# Designing a nanobody against a Ruania BON domain-containing protein

Target, a BON domain-containing protein from Ruania (possibly one domain of it): MRTTRKEASVAKAQVAVRLAGHDTSIGLHIDDGGGYAVRVNVASEQIAQAVRTLIGDEVDGVPVRVRVVGQVGMR

Starting nanobody (VHH): EVQLVESGGGLVQPGGSLRLSCAASGRTSDIDAYGWFRQAPGKGRELVASILTINGKTYYPDSVEGRFTISRDNAKRMVYLQMNSLRAEDTAVYYCAAVDLLDDYHYYLYWGQGTQVTVSS

Computed backbone of the complex, before any changes:
Amino acid sequence: MRTTRKEASVAKAQVAVRLAGHDTSIGLHIDDGGGYAVRVNVASEQIAQAVRTLIGDEVDGVPVRVRVVGQVGMR
Amino acid sequence: EVQLVESGGGLVQPGGSLRLSCAASGRTSDIDAYGWFRQAPGKGRELVASILTINGKTYYPDSVEGRFTISRDNAKRMVYLQMNSLRAEDTAVYYCAAVDLLDDYHYYLYWGQGTQVTVSS
Repeated sequence: MRTTRKEASVAKAQVAVRLAGHDTSIGLHIDDGGGYAVRVNVASEQIAQAVRTLIGDEVDGVPVRVRVVGQVGMR
Repeated sequence: EVQLVESGGGLVQPGGSLRLSCAASGRTSDIDAYGWFRQAPGKGRELVASILTINGKTYYPDSVEGRFTISRDNAKRMVYLQMNSLRAEDTAVYYCAAVDLLDDYHYYLYWGQGTQVTVSS
């Protein structure tokens, strides 16, 4: 079953509040299977490990994908 | 714009209870989640409770599960944290936070200025 944008948006709210205070950016993207997922961008693998520990790889059945990037906190 | 003001902090003995309040004002209709965070000296902020506005679903980390309860009164634009069975390690500044999702790629966080909770015998 593909995750809908509405389901992923609800999961994004949960992820955003749980990761508040960490140096992350959070958005939605289309995952490899064509459904929506929450993408969390972080500046380092250290931060990525912290996010994975706090969140895991899904919230309420919505995939959470953590990616290490060169720029974070576009907000 | 959203403004958050916490109140209800204080000194309490171990095993005691406190109820924190967060008054929200401004464009609160856009808020998708509220959370309570705490920050002890020399530590980062950690989430202790959250609540989604769409369905009222709550989340608590293991360290406070069964002791803390988040709730909302939407008509009064208040968010509460009931803290029971308090322990010395719960001593921290407690912050109310609000999440506005904005769009698919962005979100914004609003923070209060915090209220001190001290658990000491």

The site takes in a helical stretch of the target from Val10 to Arg18, a strand from Ser25 to Gly27, and loop residues including Ala20, Thr24 and Asp60. Numbering runs sequentially along each chain and follows no antibody scheme.

All structures and effects on binding here are computed predictions, not laboratory measurements. Every substitution is in the binder, and each trial is compared with the parent sequence, meaning the best design so far.

## Trial 1

Q: Is changing Tyr34 to Asp, Gly35 to Ala and Ser50 to Ala predicted to reduce affinity?

A: Yes, predicted affinity falls, and the parent sequence stays. The variant has no reliable pose. In the parent, CDR1 residues 34 and 35 only graze target Val17, while Ser50 in CDR2 packs against it and hydrogen-bonds to target Gln14. Alanine lacks that hydroxyl, though the CDR1 changes could also disturb the fold.

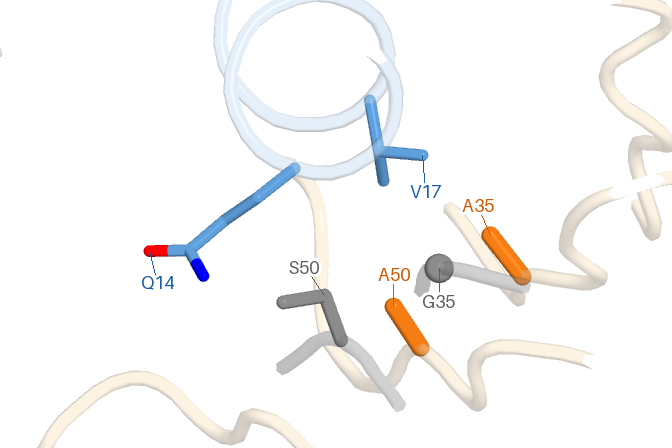
Ser50 to Ala and Gly35 to Ala near target Gln14 and Val17, with old side chains gray, new ones orange and target residues blue. Only one of the repeated predictions is pictured each time, with dashes for its possible hydrogen bonds; the discussion ignores those that don't recur across predictions.

## Trial 2

Q: Determine whether predicted binding rises after changing Tyr34 to Leu, Ile54 to Tyr and Tyr59 to His.

A: No, it stays about flat, so the parent sequence remains. In CDR2, Tyr54 keeps isoleucine's contact with target Val10 and adds packing and a hydrogen bond with target Lys6. His59 still lies against target Arg18, and Leu34 stays marginal. Binder Ser50 loses its hydrogen bond, so gains and losses may cancel.

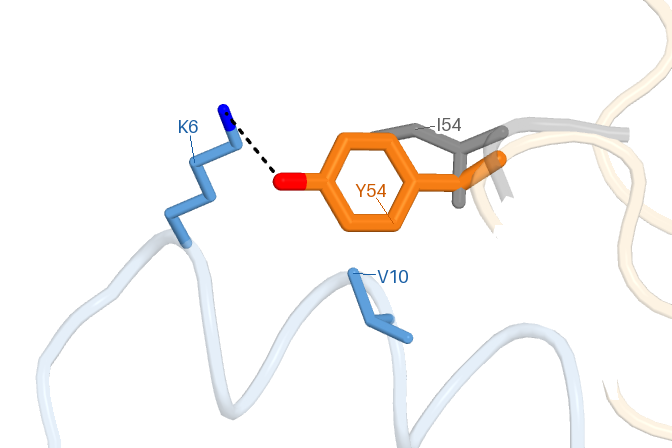
Ile54 to Tyr beside target Lys6 and Val10.

## Trial 3

Q: Would changing Asp104 to Ser, Tyr105 to Phe and Tyr107 to Phe strengthen the modelled grip?

A: No, the modelled grip weakens greatly, and the variant is dropped. No trustworthy pose emerges. In the parent's CDR3, Asp104 forms a salt bridge with target Arg5, Tyr105 brushes the strand, and Tyr107 packs on target Lys12, Ala16 and Ile26. A charge and two hydroxyls disappear together, so their effects cannot be separated.

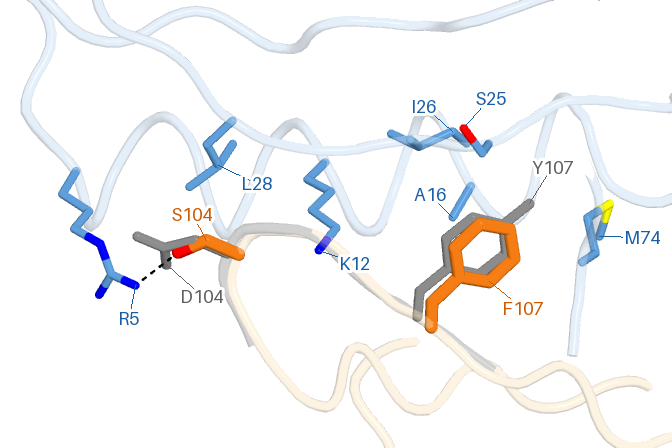
Asp104 to Ser and Tyr107 to Phe, with target Arg5, Lys12, Ala16 and Ile26.

## Trial 4

Q: With Leu52 to Tyr, Val99 to His and His106 to Lys, is the variant expected to bind better or worse than the parent sequence?

A: Much worse in the prediction, and it is set aside without a dependable pose. The parent's Leu52 rests on target Ala13 and Gln14, Val99 on target Ala16 and Val17, and His106 on target Arg75. Larger polar rings may crowd the helix, and lysine may repel the arginine.

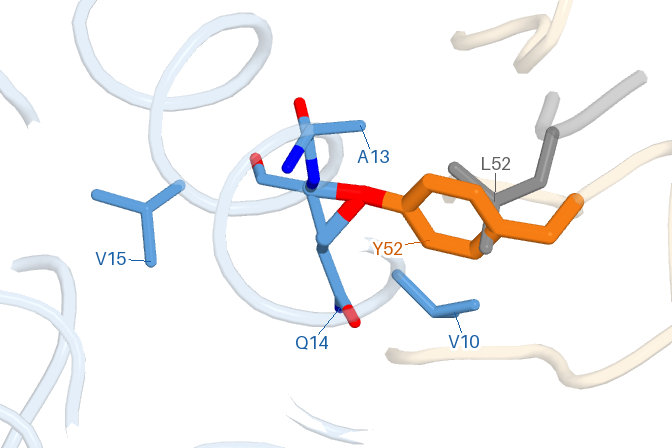
Leu52 to Tyr near target Ala13 and Gln14.

## Trial 5

Q: Does changing Gly35 to Met, Tyr59 to Phe and Tyr107 to Lys reduce computed affinity?

A: Yes, computed affinity drops, and the parent sequence stands. The pose is uncertain. Methionine adds bulk where glycine only skims target Val17, and Phe59 removes a hydroxyl near target Arg18. Lys107 puts a positive charge where the ring lay against target Lys12 and Ile26. Any of these could contribute.

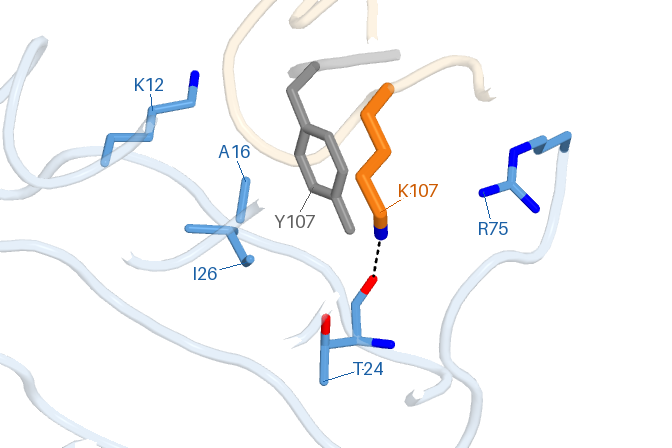
Tyr107 to Lys near target Lys12, Ala16 and Ile26.

## Trial 6

Q: Determine whether modelled binding rises after changing Ile54 to Val, Tyr105 to Asp and Leu109 to Thr.

A: Yes, it rises in the model, and this becomes the parent sequence. The smaller Val54 and Thr109 keep their contacts with target Val10 and Ala20, respectively. Asp105 gains a backbone hydrogen bond to target Ser25, which replaces tyrosine's glancing contacts. Binder Asp104 also pairs backbones with target Gly27, and Tyr107 hydrogen-bonds to target Thr24. CDR3 may sit better along the strand, though no substitution is isolated.

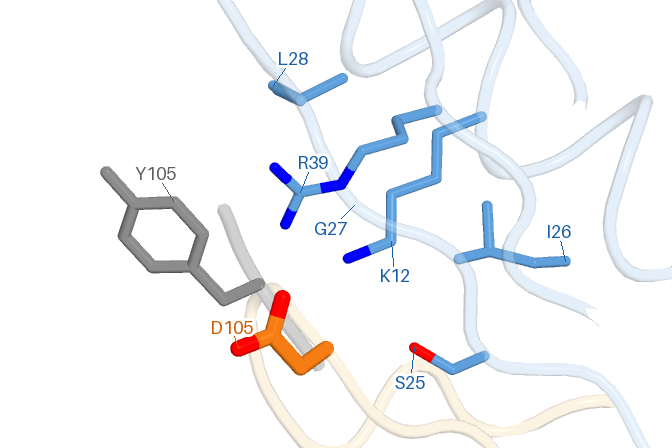
Tyr105 to Asp alongside target Ser25, Ile26 and Gly27.

## Trial 7

Q: Would changing Ser50 to Asn, Val54 to Met and Tyr107 to Asn strengthen the predicted grip?

A: No, the predicted grip is far weaker, and nothing carries forward. The variant cannot be placed reliably. Asparagine may be too large for serine's spot against target Gln14 and Val17, and too polar to replace tyrosine's packing on target Ala16 and Ile26. Met54 also lengthens the side chain facing target Val10.

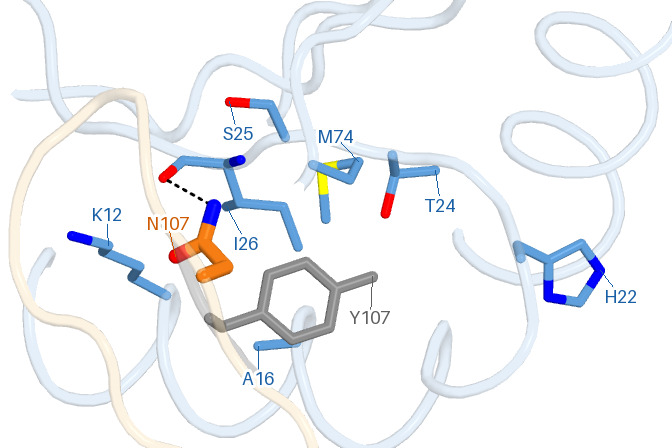
Tyr107 to Asn near target Ala16, Thr24 and Ile26.

## Trial 8

Q: Would a variant with Lys57 to Trp, Val99 to Leu and Asp105 to Tyr be predicted to bind better or worse?

A: Far worse by prediction, so the parent sequence is kept. No convincing pose is found. Tryptophan cannot reproduce the salt bridge from Lys57 in CDR2 to target Asp60, and leucine may fit poorly against target Ala16 and Val17. Tyr105 restores the starting residue at the position that bonds to target Ser25, with an unknown effect.

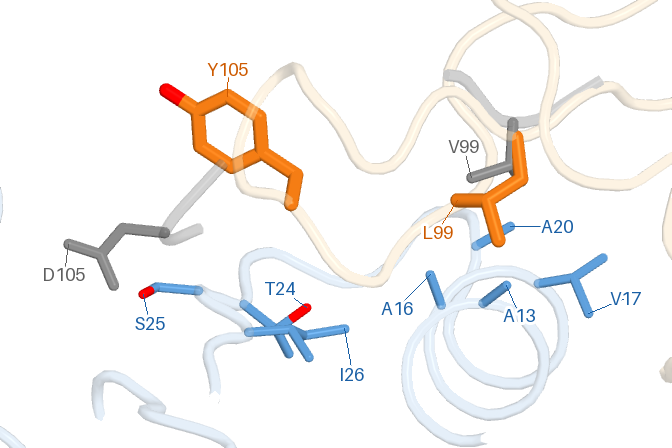
Asp105 to Tyr and Val99 to Leu, overlaid on the parent's pose near target Ala16, Val17 and Ser25.

## Trial 9

Q: Is changing Leu101 to Phe expected to reduce affinity?

A: Yes, expected affinity falls sharply, and leucine stays. Leu101 in CDR3 packs on target Lys12 and Ala13, whereas the variant has no credible pose. This lone substitution accounts for the loss. The ring may be hard to accommodate with CDR3 arranged as it is in this parent.

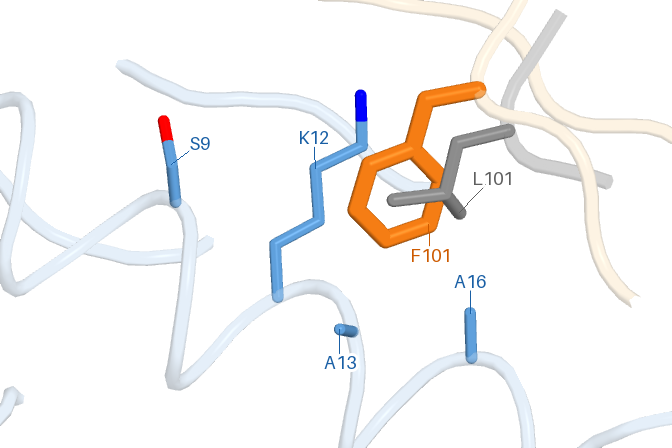
Leu101 to Phe beside target Lys12 and Ala13.

## Trial 10

Q: Determine whether computed binding rises after changing Ser50 to Ala, Val99 to Ile and Asp104 to Glu.

A: No, computed binding falls, and the parent sequence holds. Ala50 and Ile99 both still touch target Val17, but the hydrogen bond to target Gln14 and the packing on target Ala16 vanish. Glu104 keeps a backbone hydrogen bond to target Lys12 while losing the links to target Arg5 and Gly27. Even these conservative changes appear to upset the fit.

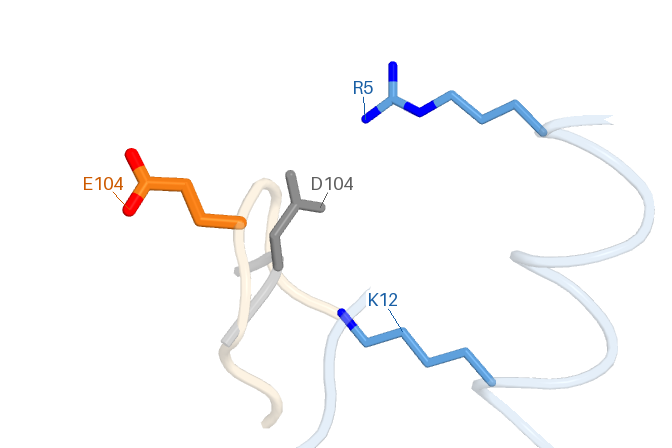
Asp104 to Glu near target Arg5 and Lys12.

## Trial 11

Q: Would changing Tyr107 to Asp strengthen the modelled hold on the target?

A: No, the modelled hold weakens, and tyrosine is retained. Aspartate gains a salt bridge with target Arg75 but gives up packing on target Ala16 and Ile26 and the hydrogen bond to target Thr24. The charge pair apparently cannot repay the loss of nonpolar contact.

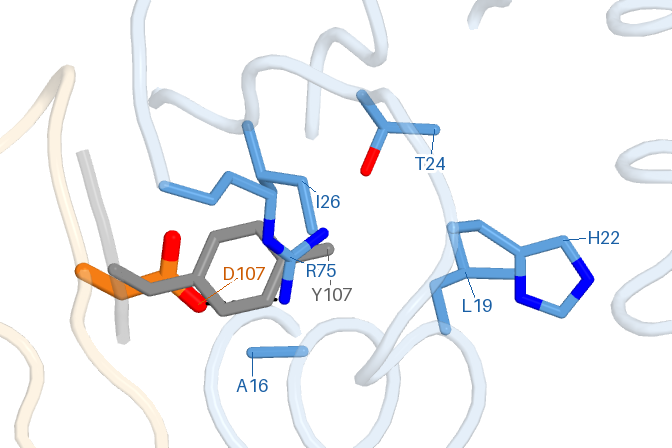
Tyr107 to Asp, with target Ala16, Thr24, Ile26 and Arg75.

## Trial 12

Q: With Tyr59 to Phe, Val99 to Ala and Asp104 to Gly, is predicted binding better or worse than in the parent sequence?

A: Predicted binding is much worse, and the variant is discarded, its pose unresolved. Phe59 lacks the hydroxyl suited to hydrogen bonding with target Arg18, and Ala99 offers less surface to target Ala16 and Val17. Gly104 cannot form a salt bridge with target Arg5 and may loosen CDR3.

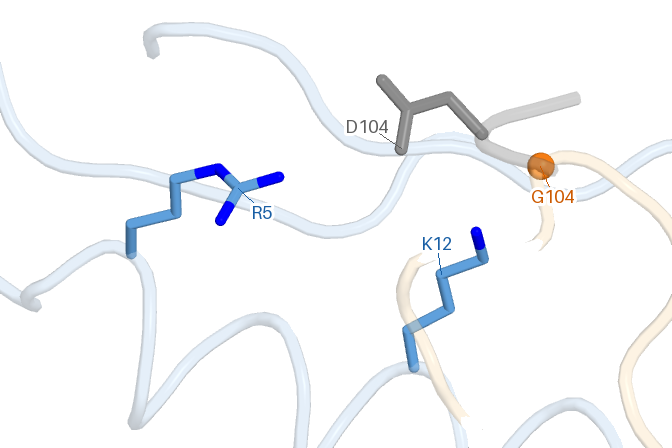
Asp104 to Gly near target Arg5 and Lys12.

## Trial 13

Q: Does changing Tyr107 to Pro reduce predicted affinity?

A: No, it raises predicted affinity, and the variant becomes the parent sequence. Proline keeps the packing on target Ala16 and Ile26, without the hydrogen bond to target Thr24. Binder Asp105 now pairs backbones with target Ile26, while Asp104 loses its links to target Arg5 and Gly27. The rigid, nonpolar ring may set CDR3 in a shape that suits the strand.

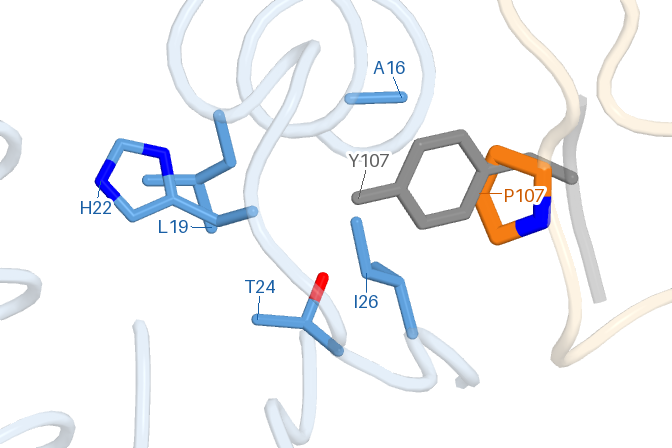
Tyr107 to Pro near target Ala16, Thr24 and Ile26.

## Trial 14

Q: Determine whether expected binding rises after changing Asp30 to Gly, Leu101 to Ile and Leu102 to Ile.

A: Yes, expected binding rises, and all three enter the parent sequence. Ile101 retains leucine's contacts with target Lys12 and Ala13 and also reaches target Ala16. Better packing is a plausible explanation. Positions 30 in CDR1 and 102 in CDR3 make no lasting target contact before or after, but could act through loop shape.

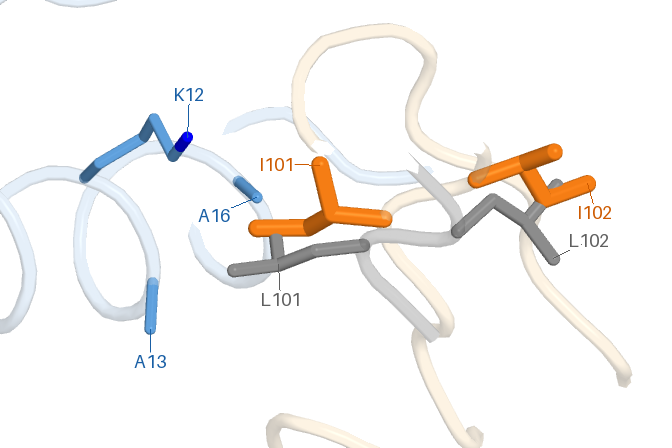
Leu101 to Ile and Leu102 to Ile, with target Lys12, Ala13 and Ala16.

## Trial 15

Q: Would changing Ser50 to Leu, Tyr59 to Asp and Ile101 to Thr strengthen the computed grip?

A: No, the computed grip weakens greatly, leaving the parent sequence in place. Leu50 packs on target Val17 and Arg18 but loses the hydrogen bond to target Gln14. Asp59 trades tyrosine's packing on target Gln14 and Arg18 for a salt bridge to the arginine. The smaller, polar Thr101 only grazes target Lys12 and Ala16. Poorer coverage of the helix probably outweighs the new contacts.

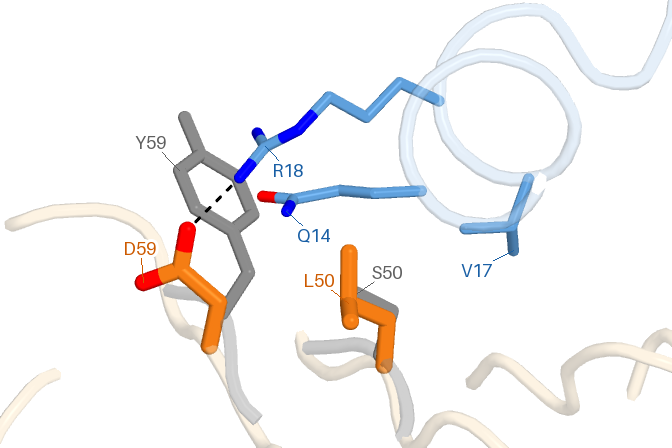
Ser50 to Leu and Tyr59 to Asp against target Gln14, Val17 and Arg18.

## Trial 16

Q: Would a variant with Asp100 to Arg, Ile101 to Phe and Asp105 to Tyr be expected to bind better or worse?

A: Better in the prediction, and it becomes the parent sequence. Phe101 keeps contact with target Lys12 and Ala16 and exchanges target Ala13 for Ile26, spanning helix and strand. Tyr105 preserves the backbone pairing with target Ile26 and adds packing on target Gly27. Position 100 has no steady target contact as either residue. Phe101 was harmful in trial 9, so intervening or accompanying changes, perhaps Pro107, may make room for it.

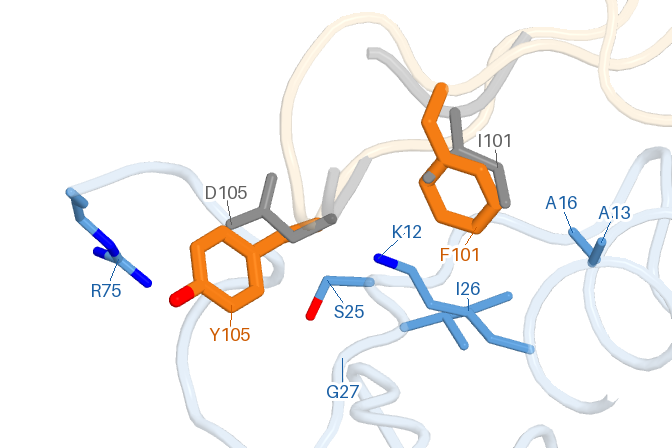
Ile101 to Phe and Asp105 to Tyr, with target Lys12, Ala16, Ile26 and Gly27.

## What this target wants from a binder

The best design comes from trial 16: EVQLVESGGGLVQPGGSLRLSCAASGRTSGIDAYGWFRQAPGKGRELVASILTVNGKTYYPDSVEGRFTISRDNAKRMVYLQMNSLRAEDTAVYYCAAVRFIDDYHPYTYWGQGTQVTVSS

It has a confidently modelled interface and is predicted to bind far better than the start. It carries Asp30 to Gly, Ile54 to Val, Asp100 to Arg, Leu101 to Phe, Leu102 to Ile, Tyr107 to Pro and Leu109 to Thr. Position 105 is back to tyrosine.

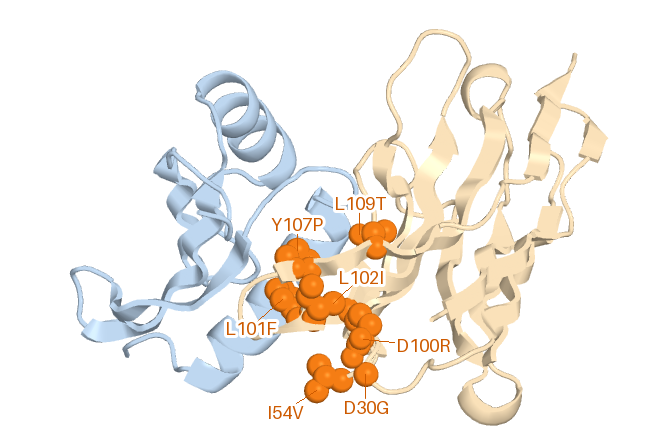
The final complex, with the target pale blue, the binder pale orange and side chains that differ from the start as orange spheres.

The predictions favor close, mostly nonpolar packing on the target helix: binder Ala33 and Val99 against Val17, Leu52 against Ala13 and Gln14, and Leu47 and Tyr59 against Arg18. Binder Phe37, Thr109 and Trp111 cover target Ala20. The small hydroxyl side chain of Ser50 bonds to target Gln14, and the positive Lys57 pairs with target Asp60. Every variant replacing Ser50 or Val99 fares worse, although neither is changed alone.

In CDR3, the predictions favor backbone pairing between position 105 and target Ile26, with either Asp or Tyr, supported by Pro107, the only gain traced to a single substitution. Position 101 suits a hydrophobic side chain whose best size depends on the surrounding loop. Asp104 is best kept, even though its salt bridge to target Arg5 proves dispensable.

The predictions discourage charged or strongly polar side chains at 107, a small polar one at 101, and giving up packing to gain a salt bridge.